Client: What surface does this nanobody cover on its target, a glutaredoxin family protein from a Candidatus Bathyarchaeota archaeon?

The target sequence is: METVIVDGTNTKNKVFLYTLSTCGWCKKLRELLSENSVRYEYMELDKATREDQLEAVEELKARKLPVAFPITVINDETVIQGFKKDELVGALGL

The starting nanobody is: QVQLQESGGGLVQAGGSLRLSCAASGSISDDDSAGWYRQAPGKQREFVAISYSGLTIYAGSVKGRFTISRDNAKNTVYLQMNSLEPEDTAVYYCNVFKNNEQYWGQGTQVTVSA

Folding the sequences together gives this model.
Amino acid sequence: METVIVDGTNTKNKVFLYTLSTCGWCKKLRELLSENSVRYEYMELDKATREDQLEAVEELKARKLPVAFPITVINDETVIQGFKKDELVGALGL
Amino acid sequence: QVQLQESGGGLVQAGGSLRLSCAASGSISDDDSAGWYRQAPGKQREFVAISYSGLTIYAGSVKGRFTISRDNAKNTVYLQMNSLEPEDTAVYYCNVFKNNEQYWGQGTQVTVSA
Repeated sequence: METVIVDGTNTKNKVFLYTLSTCGWCKKLRELLSENSVRYEYMELDKATREDQLEAVEELKARKLPVAFPITVINDETVIQGFKKDELVGALGL
Repeated sequence: QVQLQESGGGLVQAGGSLRLSCAASGSISDDDSAGWYRQAPGKQREFVAISYSGLTIYAGSVKGRFTISRDNAKNTVYLQMNSLEPEDTAVYYCNVFKNNEQYWGQGTQVTVSA
């Protein structure tokens, strides 16, 4: 499974993103995180293997979420689907 | 805001085919996610297929039998269902994710008899 770690000085939260490489809202999400020096890890699902894509779909099913991107997972607990700036700022303490 | 209306459901014998349609009241672009979900009695709603920015993903149980497509000029999403099995019996829901918002249709019943 191929992921990318973007380093940052703000490590208050564990942040993982499910994204697509061509997704404009995903780019805005990553810009928000980088502007606030947040360390995060992300996957680009459109570049992932079929096995990894299906694994991500099963994870979303377990959380009762539709397949839609971006998805922000905070501390393995909180999930925010879409670029919802006010929710992201609040959840991450930004 | 987008309203979604599914059609094309019905009763079909095992091995048969159906084509579901989902008409949207607003524009759907390649940047919007469009997909199909289904819910059988007593089960959780499950993912069937999604079309998103040229990416197509199918649930393993329908891969090779179902095909999602869309006609953005008509704001319509389709699900071609071939080689239907009784286990495909469910209410099928259209879903669109546009501008960070989820939109769902009311569902169309598909019943596959042995």

Consultant: It covers several loops, a helix face and a strand edge. Framework residues Tyr37, Phe47 and Trp104 meet target Val57, Pro66 and Val67. CDR2 reaches target Leu20, Asp46 and Phe69, while CDR3 lies against target Trp25, Ala68 and Gln81 through Phe83. Numbering is sequential along each chain, with no antibody scheme. Every structure and binding outcome here is computed, and none is measured.

Client: Binder Ala59 in CDR2 has no steady contact. Should A59D go into the affinity-maturation round?

Consultant: Yes, it is predicted to boost binding, and becomes the best design so far. Asp59 just reaches target Lys61, so opposite charges may help, although binder Leu55 and Lys63 lose their contacts.

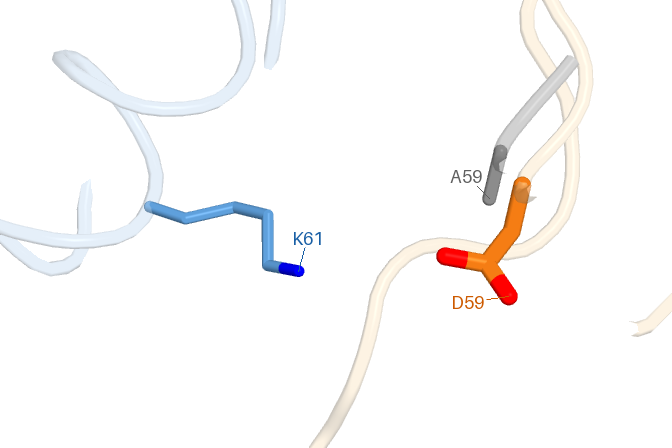
A59D beside target Lys61, with the old side chain gray, the new one orange and target residues blue. Only one of the repeated predictions is pictured each time, with dashes for its possible hydrogen bonds; some don't hold up in repeat predictions, and the text doesn't count them.

Client: Next come S33V, S53D and D59A. The old residues graze target Val67, Thr22 and Lys61, respectively. Does this variant lose affinity?

Consultant: Yes, predicted affinity falls sharply. No reliable binding arrangement emerges. Undoing Asp59 may contribute, but the swaps can't be separated.

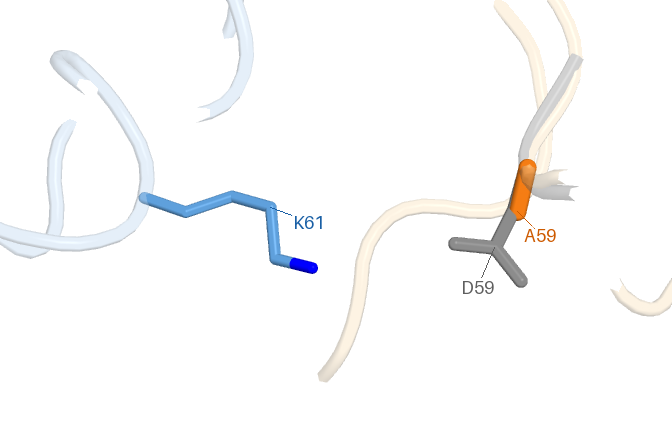
D59A near target Lys61, with the variant laid onto the earlier design's pose.

Client: Binder Tyr58 brushes target Arg50. Asn100 in CDR3 rests on target Trp25, Gly82 and Phe83, hydrogen-bonding to the Phe83 backbone. Is Y58N with N100A better, worse or a tie?

Consultant: Worse, by prediction. Asn58 skims target Arg50 and Leu54, while Ala100 touches only target Lys84. Alanine's side chain cannot hydrogen-bond, a plausible but unisolated cause.

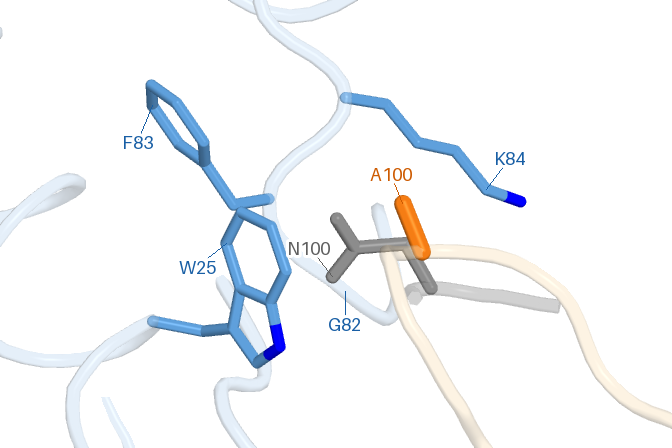
N100A with target Trp25, Gly82, Phe83 and Lys84.

Client: Binder Asp31 and Tyr58 lightly touch target Thr22 and Arg50, and Phe97 lies against target Ala68, Gln81 and Gly82. Do D31F, Y58M and F97V cost us anything?

Consultant: Yes, a great deal of predicted binding. Phe31 finds no steady partner, Met58 grazes target Leu54, and Val97 hardly reaches target Ala68. Losing the broad ring at 97 may outweigh contacts gained elsewhere.

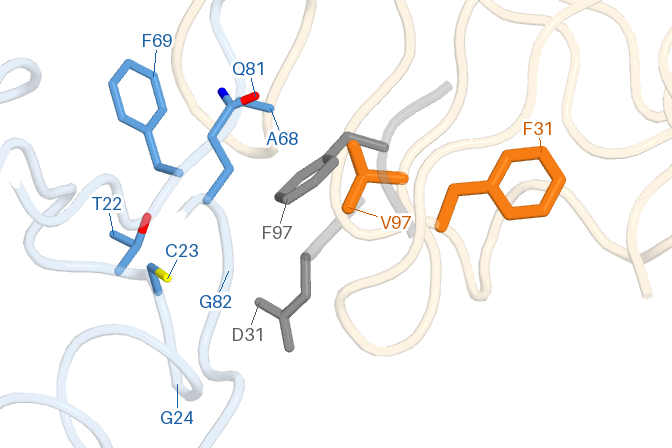
F97V and D31F near target Thr22, Ala68, Gln81 and Gly82.

Client: Binder Ser53 in CDR2 only skims target Thr22. Should S53H go forward?

Consultant: No, alone it is predicted to undermine binding. His53 presses on Thr22 and hydrogen-bonds to its backbone, while binder Ile57 leaves target Val57. With Leu55 and Lys63 also regaining contacts, the decline has no clear explanation.

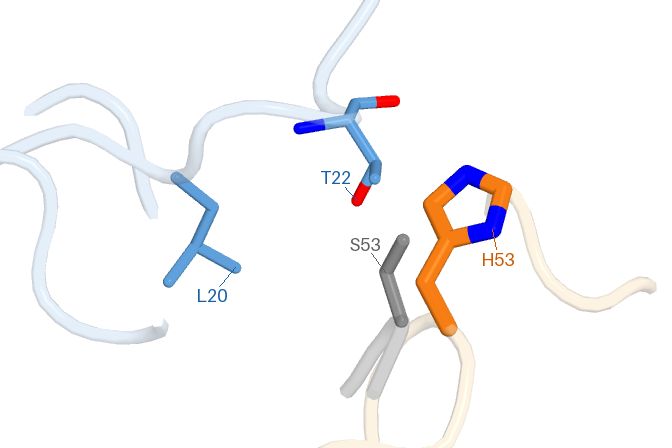
S53H beside target Leu20 and Thr22.

Client: What about S33Q, S53H and Y58N together? The old residues sit at the fringes of target Val67, Thr22 and Arg50. Is affinity lost?

Consultant: No, predicted affinity rises, making this the best design so far. Gln33 in CDR1 meets target Ala68 and Phe69 and hydrogen-bonds to the Phe69 backbone. His53 and Asn58 only brush target Thr22 and Leu54, while binder Tyr52 gains a bond to the Thr22 backbone. Glutamine's longer reach may be what helps, though no variant isolates it.

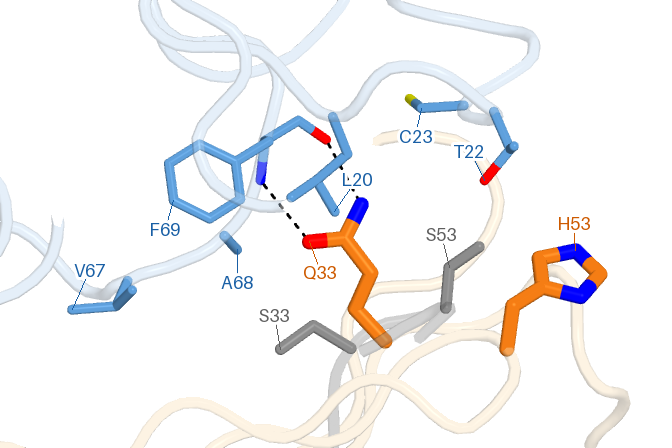
S33Q and S53H near target Thr22, Val67, Ala68 and Phe69.

Client: Binder Tyr52 now covers target Leu20, Thr22 and Cys23, bonding to the backbone of the latter two. How would you tag Y52Q?

Consultant: Worse, as modelled. Gln52 lies against target Leu20 and Phe69 and bonds to the Phe69 backbone, which binder Gln33 stops doing. New hydrogen bonds elsewhere apparently don't make up for the ring's fit against the Thr22 loop.

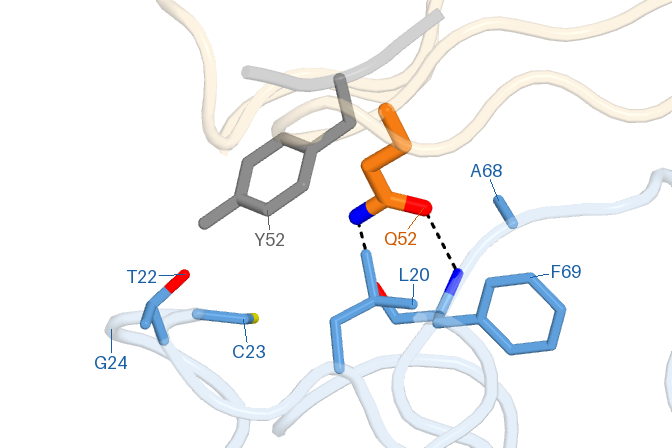
Y52Q among target Leu20, Thr22, Cys23 and Phe69.

Client: Binder Ala34 in CDR1 has no lasting target contact. Does A34M cost anything?

Consultant: No, predicted binding holds about level. Met34 doesn't engage the target either, which probably explains the tie. We keep alanine.

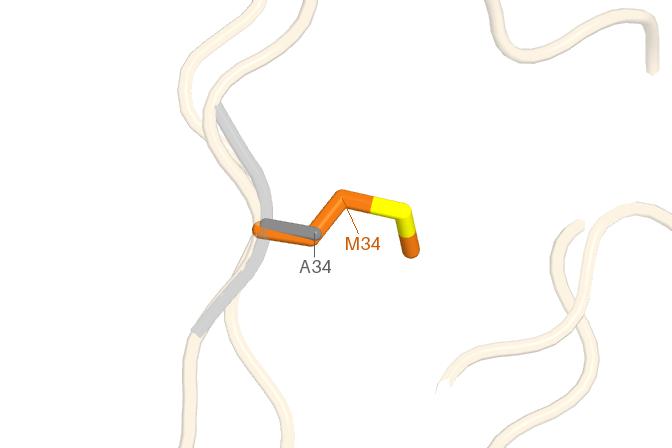
A34M, with no target residue close enough to draw.

Client: Now pair Y52Q with Q102A. Binder Tyr52 covers the target's Thr22 loop, and Gln102 in CDR3 touches target Pro66 and hydrogen-bonds to target Gln81. Should these go into maturation?

Consultant: No, the pair is expected to weaken binding. Gln52 touches target Leu20 and Cys23 and bonds to Thr22, while Ala102 loses touch altogether. Y52Q already fares worse alone, so the share due to Q102A is unclear.

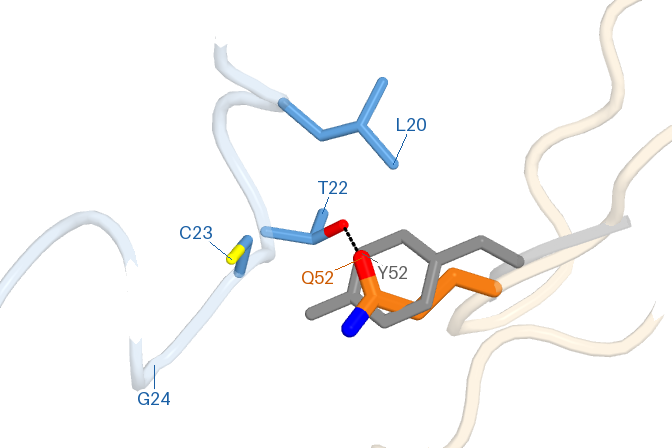
Y52Q beside target Leu20, Thr22, Cys23 and Gly24.

Client: Binder Gln33 holds target Ala68 and Phe69, and Leu55 rests on target Asp46. Asp59 now forms a salt bridge with target Lys61, close to target Glu58. Does a variant with Q33E, L55N and D59G lose affinity?

Consultant: Yes, heavily in the prediction, with no dependable pose. Glutamate's side chain cannot donate a hydrogen bond to backbone as glutamine's can, and glycine cannot form a salt bridge. Either could matter, as could the more polar residue at 55.

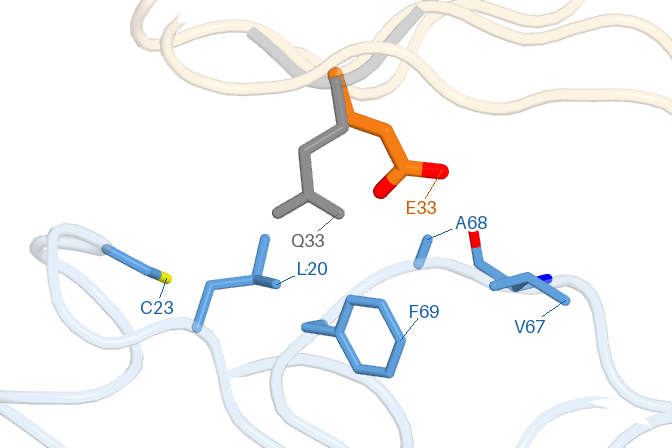
Q33E near target Val67, Ala68 and Phe69, with the variant laid onto the earlier design's pose.

Client: Binder Phe97 sits on target Ala68, Gln81 and Gly82. Is F97Y better, worse or a tie?

Consultant: Predicted worse. Tyr97 keeps Ala68 and Gln81 but loses Gly82, and binder Gln102 slips off target Pro66. The added hydroxyl may keep the ring from settling closely.

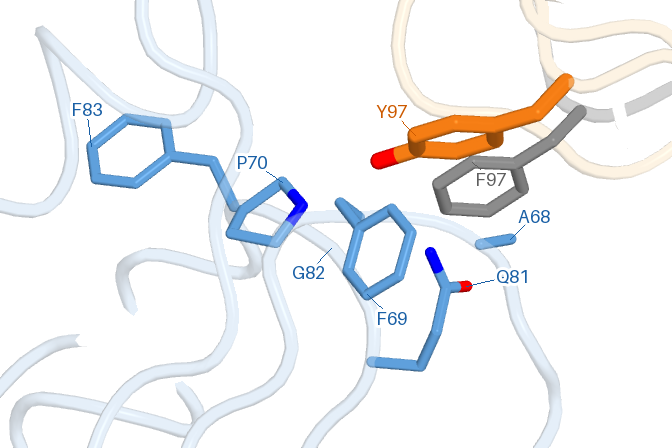
F97Y with target Ala68, Gln81 and Gly82.

Client: Binder Ile57 in CDR2 now touches target Leu45, and Asn100 bonds to the target's Phe83 backbone beside Trp25. Is there a cost to I57Y with N100W?

Consultant: Yes, a large predicted loss, and the binder can't be placed with confidence. Both swaps add bulk, so crowding is plausible at either site.

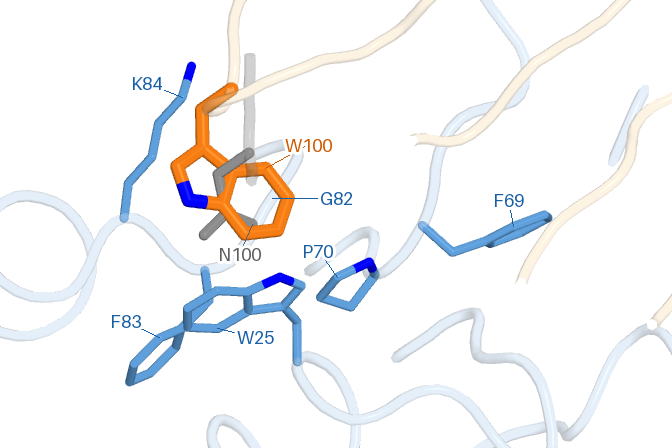
N100W near target Trp25, Gly82, Phe83 and Lys84.

Client: Should F97D go forward, replacing the binder's ring over target Ala68, Gln81 and Gly82?

Consultant: No, it is predicted to undermine binding severely. Asp97 hydrogen-bonds to Gln81 but gives up the packing. A short, charged side chain seems a poor cover for this patch.

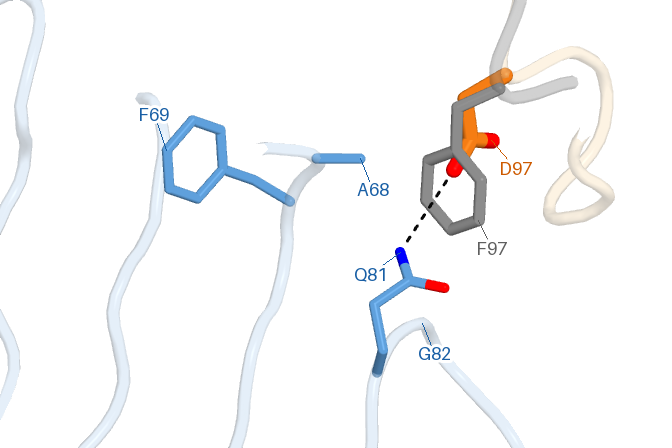
F97D with target Ala68, Phe69, Gln81 and Gly82.

Client: Binder Asn58 grazes target Leu54, and Asn100 nestles against target Trp25, Gly82 and Phe83. Do N58Q and N100M lose affinity?

Consultant: Yes, computed affinity drops. Gln58 still just grazes Leu54. Met100 keeps those neighbors and adds target Pro70, but lacks the Phe83 backbone bond, and binder Phe97 and Gln102 each lose some packing. That suggests nonpolar contact is no substitute for the bond, though two swaps are involved.

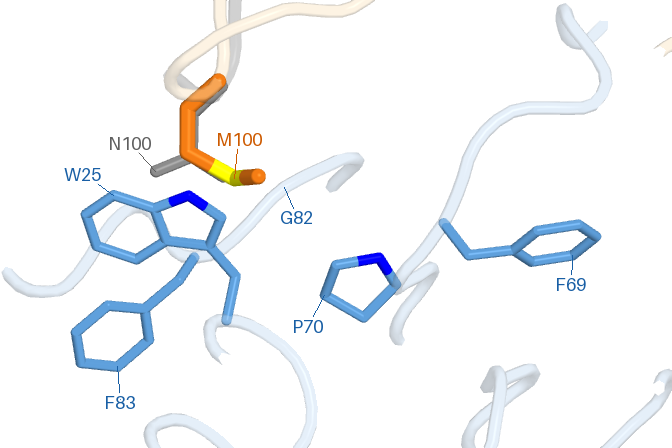
N100M among target Trp25, Pro70, Gly82 and Phe83.

Client: Binder Leu55 leans on target Asp46, and Asn99 brushes target Trp25. What tag do L55Y and N99S get?

Consultant: A predicted tie, so neither is kept. Tyr55 stays on Asp46 and adds a hydrogen bond to target Gln53, while Ser99 still brushes Trp25. The bond may gain little because water competes for it.

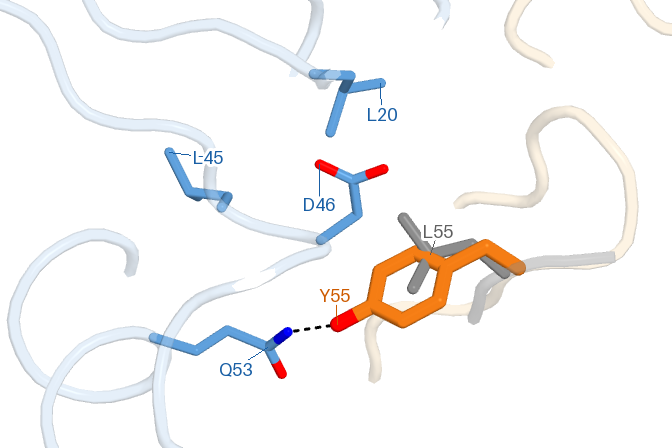
L55Y near target Leu45, Asp46 and Gln53.

Client: Binder Tyr52 has its ring on target Leu20, Thr22 and Cys23, plus its backbone bonds, and Leu55 meets target Asp46. Do Y52F and L55I cost us binding?

Consultant: No, they gain predicted binding and give the best design so far. Phe52 keeps the packing without the bonds, and Ile55 stays on Asp46. Binder His53 now presses on Thr22, bonding to its backbone and side chain. Removing the hydroxyl may make way for histidine, though L55I could contribute too.

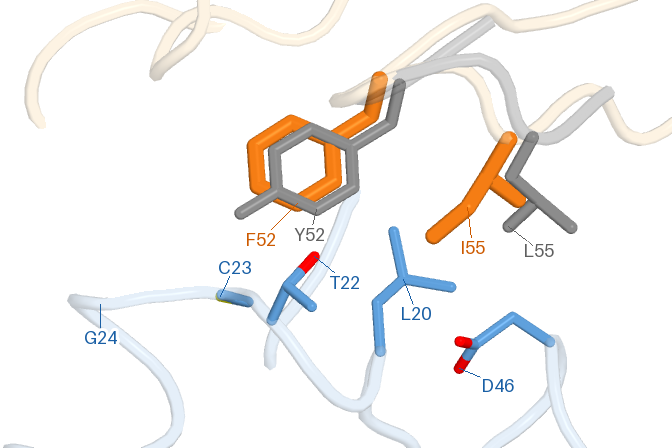
Y52F and L55I with target Leu20, Thr22, Cys23 and Asp46.

Client: Binder Ile57 touches target Leu45 and Gln53, Phe97 covers target Ala68, Gln81 and Gly82, and Asn100 bonds to target Phe83. Should I57T, F97P and N100S go into maturation?

Consultant: No, predicted binding collapses, leaving no trustworthy pose. All three side chains shrink, and proline may also distort CDR3, so no one swap takes the blame.

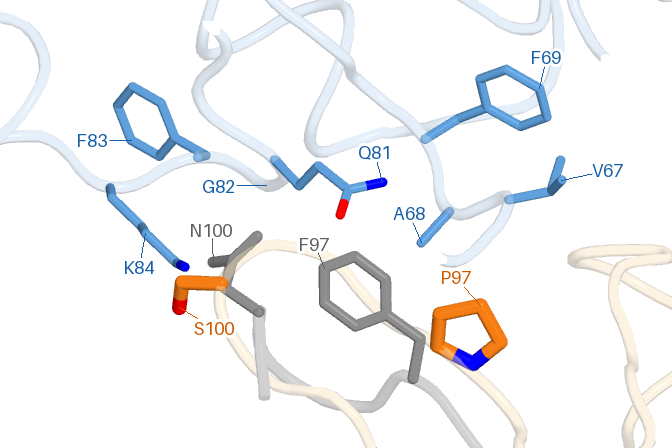
N100S and F97P near target Ala68, Gln81, Gly82 and Phe83.

Client: Binder Ile50 contacts target Val67, Phe52 covers target Leu20, Thr22 and Cys23, and Phe97 spans target Ala68, Gln81 and Gly82. Is affinity lost with I50L, F52H and F97R?

Consultant: Yes, the prediction is weaker. Leu50 moves to target Phe69. His52 loses Cys23 and bonds to Thr22 in place of binder His53, while Arg97 retains only Gln81, bonding to its backbone. Trading nonpolar rings for polar contacts may be the trouble.

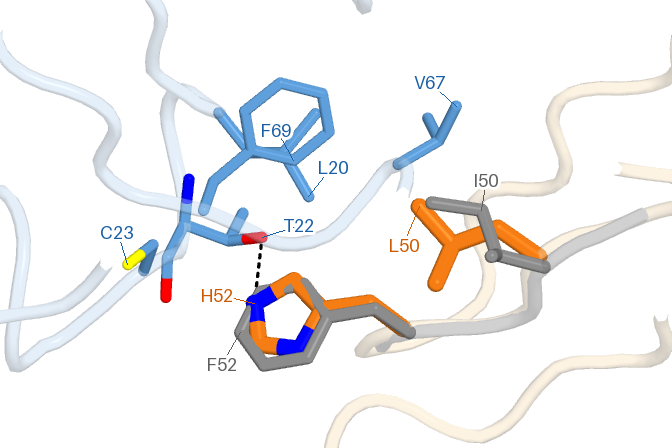
F52H and I50L near target Leu20, Thr22, Val67 and Phe69.

Client: Binder Gln33 bonds to target Phe69, Phe52 lies along the target's Thr22 loop, and Asp59 pairs with target Lys61. How do you tag Q33V, F52L and D59R?

Consultant: Far worse by prediction, with no convincing pose. Valine can't supply that bond, leucine lacks the ring, and arginine would put positive charge near Lys61. Any of these could contribute.

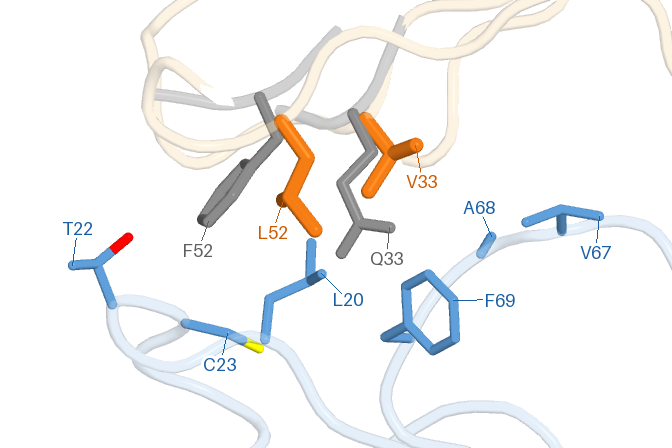
F52L and Q33V near target Leu20, Thr22, Ala68 and Phe69, with the variant laid onto the earlier design's pose.

Client: Which design comes out best overall?

Consultant: The one carrying S33Q, Y52F, S53H, L55I, Y58N and A59D. It is predicted to bind far better than the start, with a confidently modelled interface.

Its sequence is: QVQLQESGGGLVQAGGSLRLSCAASGSISDDDQAGWYRQAPGKQREFVAISFHGITINDGSVKGRFTISRDNAKNTVYLQMNSLEPEDTAVYYCNVFKNNEQYWGQGTQVTVSA

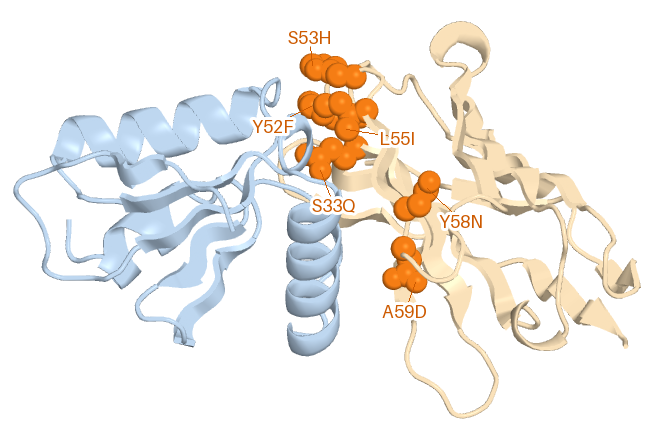
The whole final complex, target pale blue and binder pale orange, with side chains that differ from the start as orange spheres.

Client: So what does this target want from a binder?

Consultant: The predictions favor nonpolar rings at two binder positions: Phe97 over target Ala68, Gln81 and Gly82, and Phe52 against target Leu20, Thr22 and Cys23. Around them, they favor amides that reach target backbone, Gln33 to Phe69 and Asn100 to Phe83, although that evidence comes from combined swaps. An acid at 59 suits target Lys61, while His53 against target Thr22 appears in improved designs only alongside other changes.

Binder Tyr37, Phe47 and Ile50 cover target Val57, Pro66 and Val67, Ile57 meets target Leu45 and Gln53, and Gln102 bonds to target Gln81, but none is tested alone. Positions 34, 55 and 99 look more forgiving. The predictions argue against swapping Phe97, even for tyrosine, giving up the ring at 52, or removing the amide at 100 or the acid at 59. An extra hydrogen bond is not enough reason to accept a swap, especially when it costs packing.